Fitting a minibinder to the sugar kinase YdjH

An aspartate sits where a loop gives way to a helix on the surface of YdjH, a putative sugar kinase from Stappiaceae. Beside it lie a hydrophobic patch and a strand, which complete the site for an 89-residue minibinder. Binding was never measured, and every structure and outcome here is a computed prediction.

The target, possibly a single domain of the protein: MPTVICAGLITLDAVYDLDAYPQEGSKVRASSARLLPGGGALLAATTIARLGGTARLAGAIGDDLFGQYLRGQMTRRGIDDALVQTLRGEATAHSAIFVTADGERTIVNQRPDHLRDMKLTADVPEFDVVLADTRCCNLAIELFAMANQQGRPAVLDGEAPLPRDLLPFVSHLALSEQGLADFGGKSLSGIAAQNQCWACATRGAAEVQIHDGSTIAPPQVKSLDTLGAGDVWHGAFAFALGDGLNEPDAVEFANTSAALFVSRIGEERFPTYDEVQEKLEN

The starting binder: GREAAVKAFDEFQNADTSPTDDEKKGPSTFAAALIQLQIVYNAASAGDFTDEEIREIIAALKEKAKTADPELAEQINNLIRMLQDILNS

Structure prediction before any mutation:
Amino acid sequence: MPTVICAGLITLDAVYDLDAYPQEGSKVRASSARLLPGGGALLAATTIARLGGTARLAGAIGDDLFGQYLRGQMTRRGIDDALVQTLRGEATAHSAIFVTADGERTIVNQRPDHLRDMKLTADVPEFDVVLADTRCCNLAIELFAMANQQGRPAVLDGEAPLPRDLLPFVSHLALSEQGLADFGGKSLSGIAAQNQCWACATRGAAEVQIHDGSTIAPPQVKSLDTLGAGDVWHGAFAFALGDGLNEPDAVEFANTSAALFVSRIGEERFPTYDEVQEKLEN
Amino acid sequence: GREAAVKAFDEFQNADTSPTDDEKKGPSTFAAALIQLQIVYNAASAGDFTDEEIREIIAALKEKAKTADPELAEQINNLIRMLQDILNS
């Protein structure tokens, strides 16, 4: 089973279910509220741990109660938090997410200042793959450089805005719809050639486009909750690469993992390895 | 600031946390409490409370922890330790 370093955003998301978006200045009562550990790196690490891999999380939390809670959640999920930095005098990244009855989402977030400039401060244990988002750019560059030196995959969760300083260090560029649009209409094959990397583009339930022109469709499922699906996809993709799958098979594994995740509610949303394999066989 | 933290702590202390129905006790109650406690910590960490006020907050937190469910009690105790660290710095 692979060891994956997940580098990037760690956040605590407060999700409020509302009948309608509040009028300015009003006081409204949510029909329900959830407090969800979030952020691309944390959700990817959770995915890898649930699949039976070793997940090492790299990122930042504040020296506050939210940060303490998130470390407890990392431990409960079997995530190695040795590379998680506690930033003195900073608040943990957090979001308020308002979900209205029509399914629309409004997000207000706050993040530590200079998160992009944070650097690695500890010795890095052994790993098979590095997966990073775009939120902790300097941390990602340091870890990707190590992956390159060791001939190991450096996988970018390519969301917008995409710092170009990352690209020389990326072996696998997994672009969201917005991440692809950030390249101003360049083709996926052109992006891959220019950056000498493997590249794909994801778009929700639509097929994944690979830079060689092929496509891979996800399995059809009844979608119950799509929040975090992209982060699960990237975590499962990195896991599959580290487990020795080639890129098309890793895309199929990631598609299936994300499909199972969005078809579920609650704490058991993250699929096990056996669940993904069973779904792939059927 | 201080004013928001005083309001958050007052709401936290006055919240009815003795549910007999799992639906009423669910994540929304825990989520609200954790957010209120975070606001209190932010104000204390910023120096908005005197040492005497922090000691009063700790005393109230200890009483609240006696009746809180285990998950919330854990977070209350985390906050108590963090506030004690401020007093000792």
């Amino acid at each position: 089973m692979p060891t994956v370093i997940c580098a990037g955003l760690i956040t605590l998301d407060a999700v409020y279910d509302l009948d309608a978006y509040p009028q300015e200045g009003s006081k409204v009562r949510a029909s329900s509220a959830r407090l969800l550990p979030g952020g691309g790196a944390l959700l990817a690490a959770t995915t890898i741990a649930r699949l039976g891999g070793t997940a090492r999380l790299a990122g930042a939390i504040g020296d506050d109660l939210f940060g303490q809670y998130l470390r407890g959640q990392m431990t409960r999920r079997g995530i190695d938090d040795a590379l998680v930095q506690t930033l003195r005098g900073e608040a943990t990244a957090h979001s308020a997410i308002f979900v209205t009855a029509d399914g629309e989402r409004t997000i207000v977030n706050q993040r530590p200042d200079h998160l992009r400039d944070m650097k690695l401060t500890a010795d890095v244990p052994e790993f098979d793959v590095v997966l990073a988002d775009t939120r902790c750019c300097n941390l990602a560059i340091e870890l990707f450089a190590m992956a390159n030196q060791q001939g190991r995959p450096a996988v970018l969760d390519g969301e917008a805005p995409l710092p170009r300083d990352l690209l020389p260090f990326v072996s696998h560029l997994a672009l969201s719809e917005q991440g692809l649009a950030d390249f101003g209409g360049k083709s996926l094959s052109g992006i891959a050639a220019q950056n000498q990397c493997w590249a794909c583009a994801t778009r929700g339930a639509a097929e994944v486009q690979i830079h060689d022109g092929s496509t891979i469709a996800p399995p059809q499922v009844k979608s119950l909750d799509t929040l975090g699906a992209g982060d699960v996809w990237h975590g499962a993709f990195a896991f599959a690469l580290g487990d020795g799958l080639n890129e098309p098979d890793a895309v199929e594994f990631a598609n299936t993992s994300a499909a199972l995740f969005v078809s579920r509610i609650g704490e058991e949303r993250f699929p096990t390895y056996d669940e993904v394999q069973e779904k792939l066989e059927n | 600031g201080r004013e928001a933290a005083v309001k958050a702590f007052d709401e936290f202390q006055n919240a009815d946390t003795s549910p007999t129905d799992d639906e009423k006790k669910g994540p929304s109650t825990f989520a609200a409490a954790l957010i209120q406690l975070q606001i209190v910590y932010n104000a204390a960490s910023a120096g908005d409370f005197t040492d005497e006020e922090i000691r009063e907050i700790i005393a109230a937190l200890k009483e609240k922890a006696k009746t809180a469910d285990p998950e919330l009690a854990e977070q209350i105790n985390n906050l108590i330790r963090m506030l004690q660290d401020i007093l000792n710095s």

The binder's second helix makes most of the contacts. Its Q38 hydrogen bonds to that target aspartate, D64, and to the backbone of target L65 and F66. Binder F30, A31, L34 and L37 cover the patch formed by target L35, L65, F66 and Y69, while binder S28 pairs backbone to backbone with target A33.

What happens with F30V and Y41F together, written F30->V/Y41->F? The variant is predicted to be strongly deleterious. Binder F30 rests against target Y69, which valine hardly reaches. At binder position 41, the ring stays on target D64 but loses its hydroxyl and its hydrogen bond to the D63 backbone. This variant cannot separate the two effects.

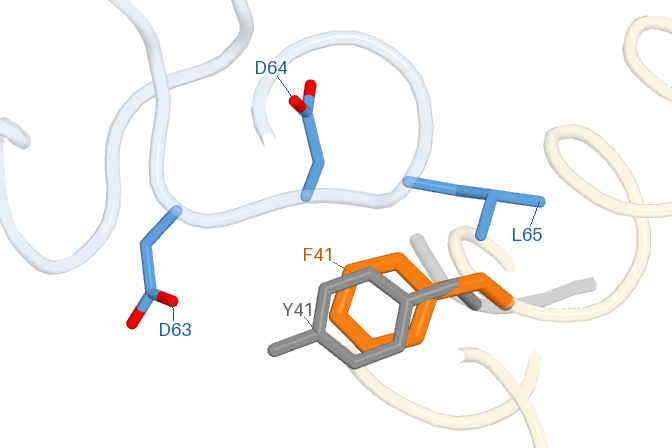
Binder Y41->F beside target D63, D64 and L65, with the old side chain gray, the new one orange and target residues blue. Here and below, any dashes link polar atoms that lie close in one sampled model; only those that persist from model to model count as bonds in the text.

How does L34->A fare? It brings a large predicted loss. The binder's leucine touches target L35, L65, F66 and Y69, whereas alanine only grazes L35 and F66. Binder A31 picks up target R34, but that probably cannot make up for a hollow in the middle of the hydrophobic interface.

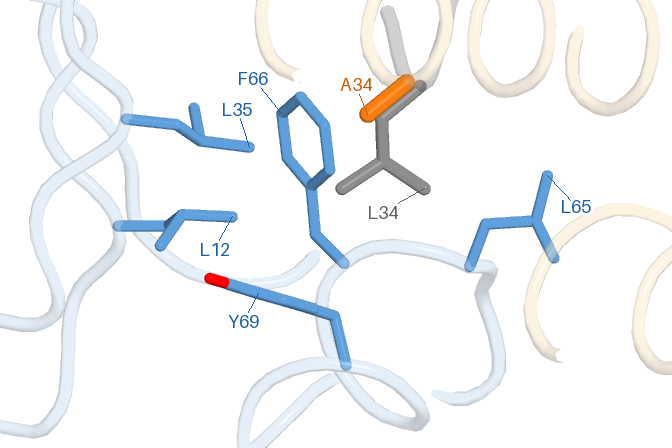
Binder L34->A among target L35, L65, F66 and Y69.

What about L34->V/S45->R/R81->K? This is a predicted gain and becomes the best design so far. Valine gives up target L65 and Y69 but, unlike alanine, stays seated on L35 and F66. Where serine had no lasting contact, binder R45 forms a salt bridge with target D63 and a hydrogen bond to its backbone. Binder A31 adds target A33 and R34, while position 81, on the fourth helix, stays out of the interface. The charge pairing may help, though no mutation is tested alone.

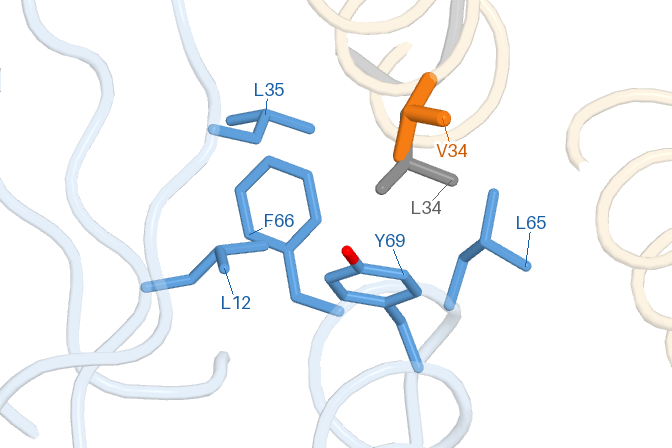
Binder L34->V facing target L35, L65, F66 and Y69.

Does L72->I make a difference? It is predicted to be beneficial and is carried forward. Neither side chain at this spot on the binder's fourth helix makes steady contact with the target, so the contacts do not explain the gain.

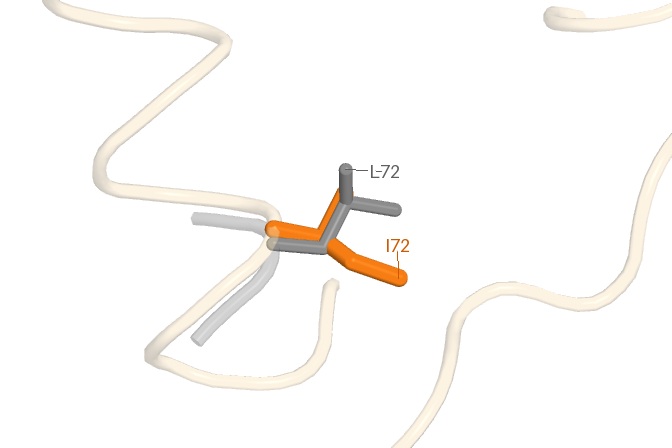
Binder L72->I, with no target residue near enough to draw.

What does reversing a charge with R45->E do? The result is a predicted loss. Both of the arginine's links to target D63 vanish, and glutamate finds no partner. A negative side chain is plausibly unwelcome near the target's acidic D63, D64 and E90.

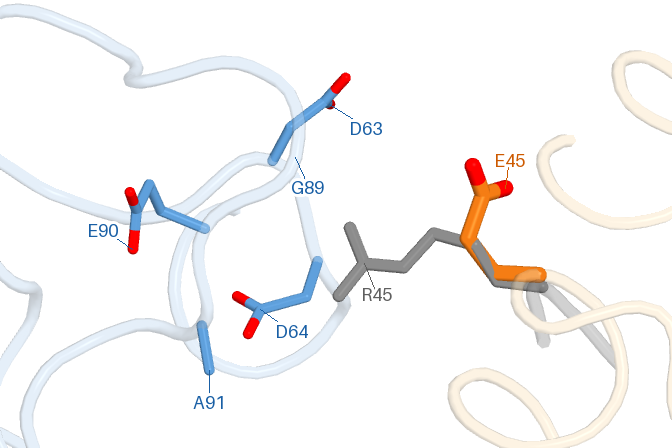
Binder R45->E near target D63, D64, G89 and E90.

And S28->V? A large loss is predicted. Valine leans on target S32 and A33, but the serine's hydrogen bonding to the A33 backbone is gone. Binder A31 also lets go of target R34 and L35, and binder I35 loses target L35. The branched side chain may keep the two backbones from approaching closely, loosening the neighboring contacts.

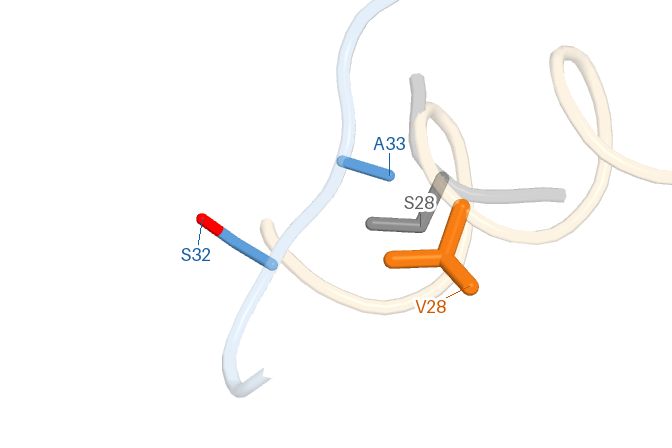
Binder S28->V beside target S32 and A33.

Where does I35->W/Y41->K lead? It is predicted to be highly deleterious. In the best design so far, binder I35 lies against target L35, and binder Y41 against target D64. The variant cannot be placed reliably on the target, so its contacts are unknown. Crowding by tryptophan and removal of the ring at position 41 are both possible causes.

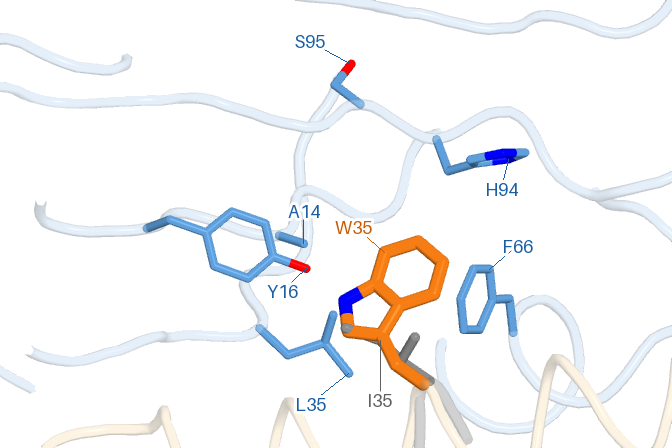
Binder I35->W, overlaid on the earlier design's pose, near target A14, Y16, L35 and F66.

What comes of P27->Q/L37->Y? The pair gives a large predicted loss. Proline only brushes target A33, while glutamine settles against target R34. Tyrosine keeps the leucine's contact with target L65, but binder I35 loses target L35. The bulkier ring might shift the helix, although these modest contact changes do not clearly account for so large an effect.

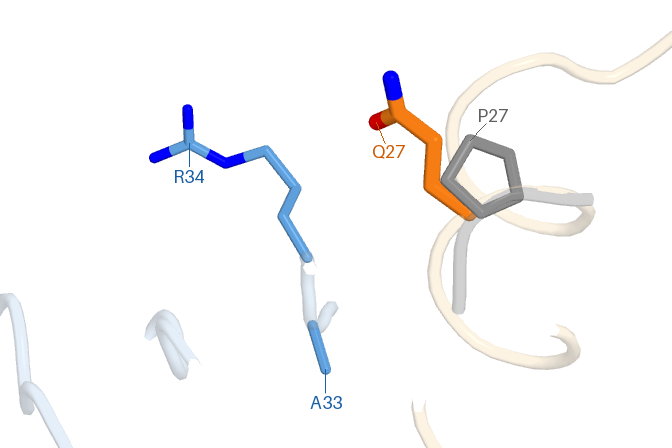
Binder P27->Q next to target A33 and R34.

How about F30->L alone? This mutation is predicted to be strongly deleterious. Leucine only skims target L35 and Y69, where phenylalanine sat against Y69. New contacts from binder V34 to target Y69 and from binder Q38 to target L65 do not compensate. Since valine also made poor contact here, the position seems to need the reach and flat face of an aromatic ring.

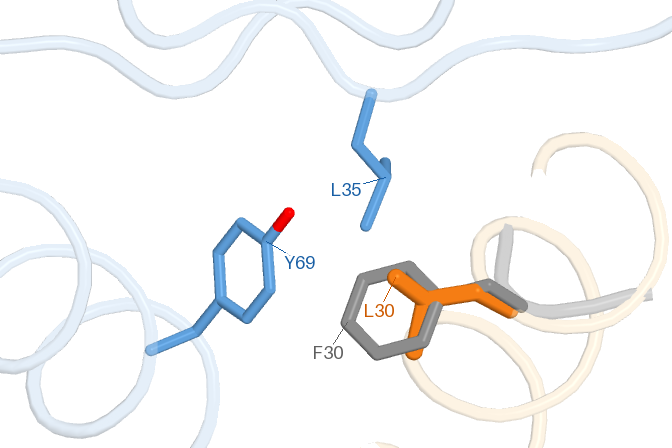
Binder F30->L with target L35 and Y69.

What is the effect of Q38->N/R45->S? It is predicted to be neutral, and the best design so far stands. The shorter amide still hydrogen bonds to the backbone of target L65 and F66, though no longer to D64. Serine drops the arginine's bonds to target D63. Unless the mutations offset each other, that salt bridge appears dispensable, which suggests that glutamate's trouble was partly repulsion.

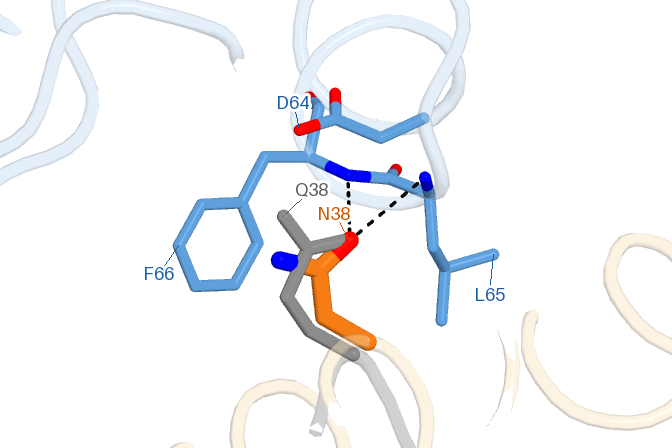
Binder Q38->N beside target D64, L65 and F66.

How does P27->K/S28->V/M82->F turn out? The predicted loss is large. No dependable binding arrangement emerges. Beforehand, binder P27 grazes target A33, binder S28 bonds to its backbone, and binder M82 reaches from the fourth helix to target D64 and L65. S28->V was already damaging alone, so little can be concluded about the other two.

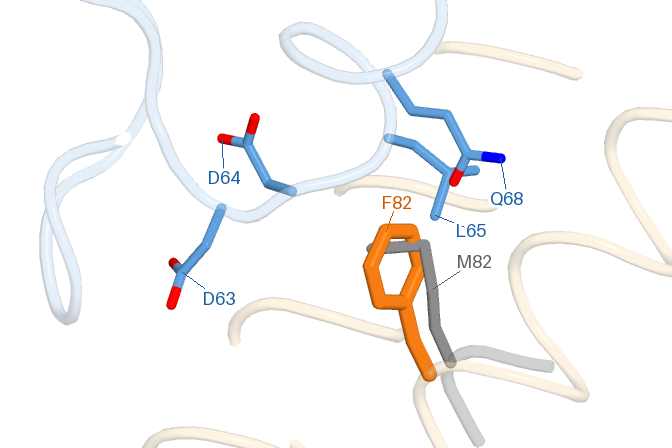
Binder M82->F near target D63, D64, L65 and Q68.

What follows from P27->D/Y41->F? A gain is predicted, making this the best design so far. Aspartate lightly touches target R34 as well as A33, phenylalanine keeps the tyrosine's contact with target D64, and binder R45 now rests on target G89. Attraction between the aspartate and the target's positive R34 could contribute, but no salt bridge is seen and neither mutation is isolated. The result does point to F30->V as the likelier problem in the first variant.

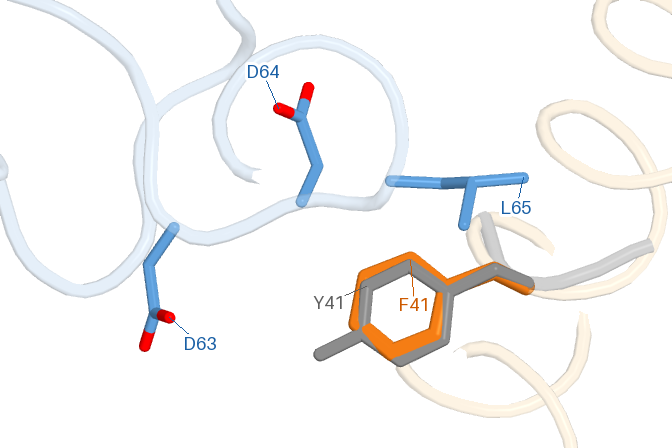
Binder Y41->F alongside target D63, D64 and L65.

And D27->E/R45->G? This variant is predicted to be severely deleterious. Binder D27 had been brushing target A33 and R34, with binder R45 on target G89, and now the complex has no trustworthy arrangement. Glycine tends to destabilize helices, which may matter here, but the longer acid at position 27 could share the blame.

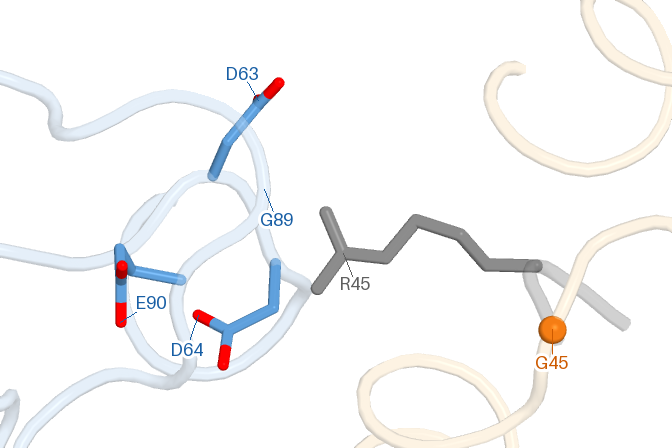
Binder R45->G, overlaid on the earlier design's pose, near target D63, D64, G89 and E90.

What does K24->L/V34->L/F41->A bring? It comes out as a predicted loss. Binder position 24 has no stable contact either way, and leucine at 34 regains target L65 and Y69. Alanine, however, gives up the ring's contact with target D64. Binder L37 also loses target L65, and binder R45 moves from target G89 to D63. Uncovering D64 is a reasonable suspect, though not a proven one.

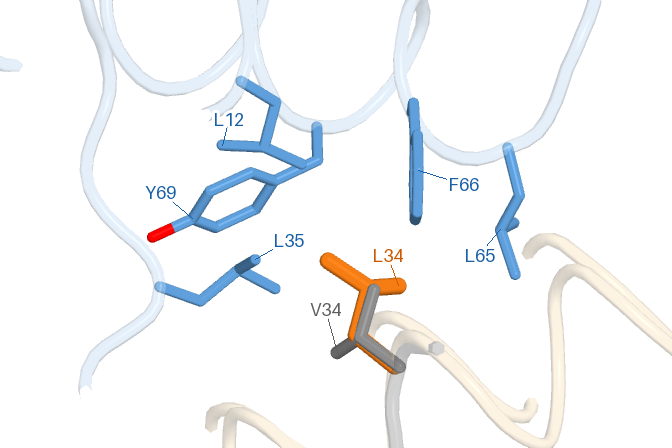
Binder V34->L among target L35, L65, F66 and Y69.

How does A31->F play out? It is predicted to be deleterious. The ring retains the alanine's contacts with target A33, R34 and L35 and adds A14 and Y16, but binder S28 loses its hydrogen bonding to target A33. As with S28->V, added bulk seems to pry the backbones apart, costing more than the extra packing returns.

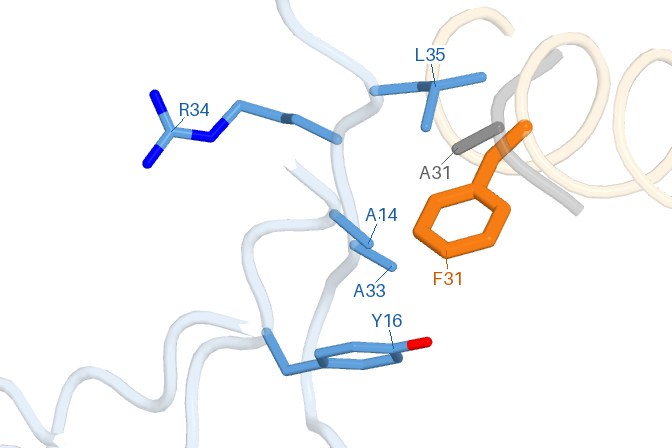
Binder A31->F against target A14, Y16, A33, R34 and L35.

The best design overall carries P27->D/L34->V/Y41->F/S45->R/L72->I/R81->K, a large predicted gain over the start with a confidently modelled interface. Its sequence is: GREAAVKAFDEFQNADTSPTDDEKKGDSTFAAAVIQLQIVFNAARAGDFTDEEIREIIAALKEKAKTADPEIAEQINNLIKMLQDILNS

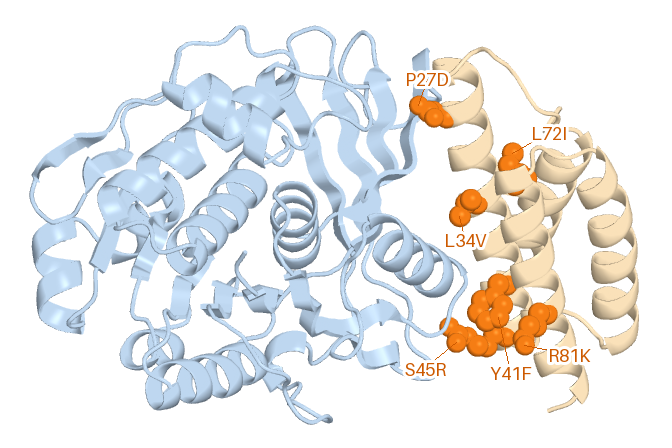
The final complex, with the target pale blue, the binder pale orange and side chains that differ from the start as orange spheres.

For this target, the predictions favor a helix with a hydrophobic center and polar anchors on either side. In the center, they favor phenylalanine at binder position 30 against target L35 and Y69, and at least a valine's bulk at 34 against target L35 and F66. Binder I35, L37 and M82 complete the cover over target F66 and L65. Beside the strand, the small binder residues S28 and A31 allow backbone hydrogen bonding to target A33.

Toward the acidic loop, the predictions favor an amide at binder position 38 for the backbone of target L65 and F66, and an aromatic ring at 41 over target D64, with no need for a hydroxyl. Binder N78 adds a hydrogen bond to target Q68. Binder D27 and R45 complement nearby target charges, though each arrived with other mutations, and I72 helps for reasons the contacts do not show. The changes to avoid are extra bulk at binder positions 28 and 31, a smaller side chain at 30, alanine at 34, and an acid, or possibly glycine, at 45.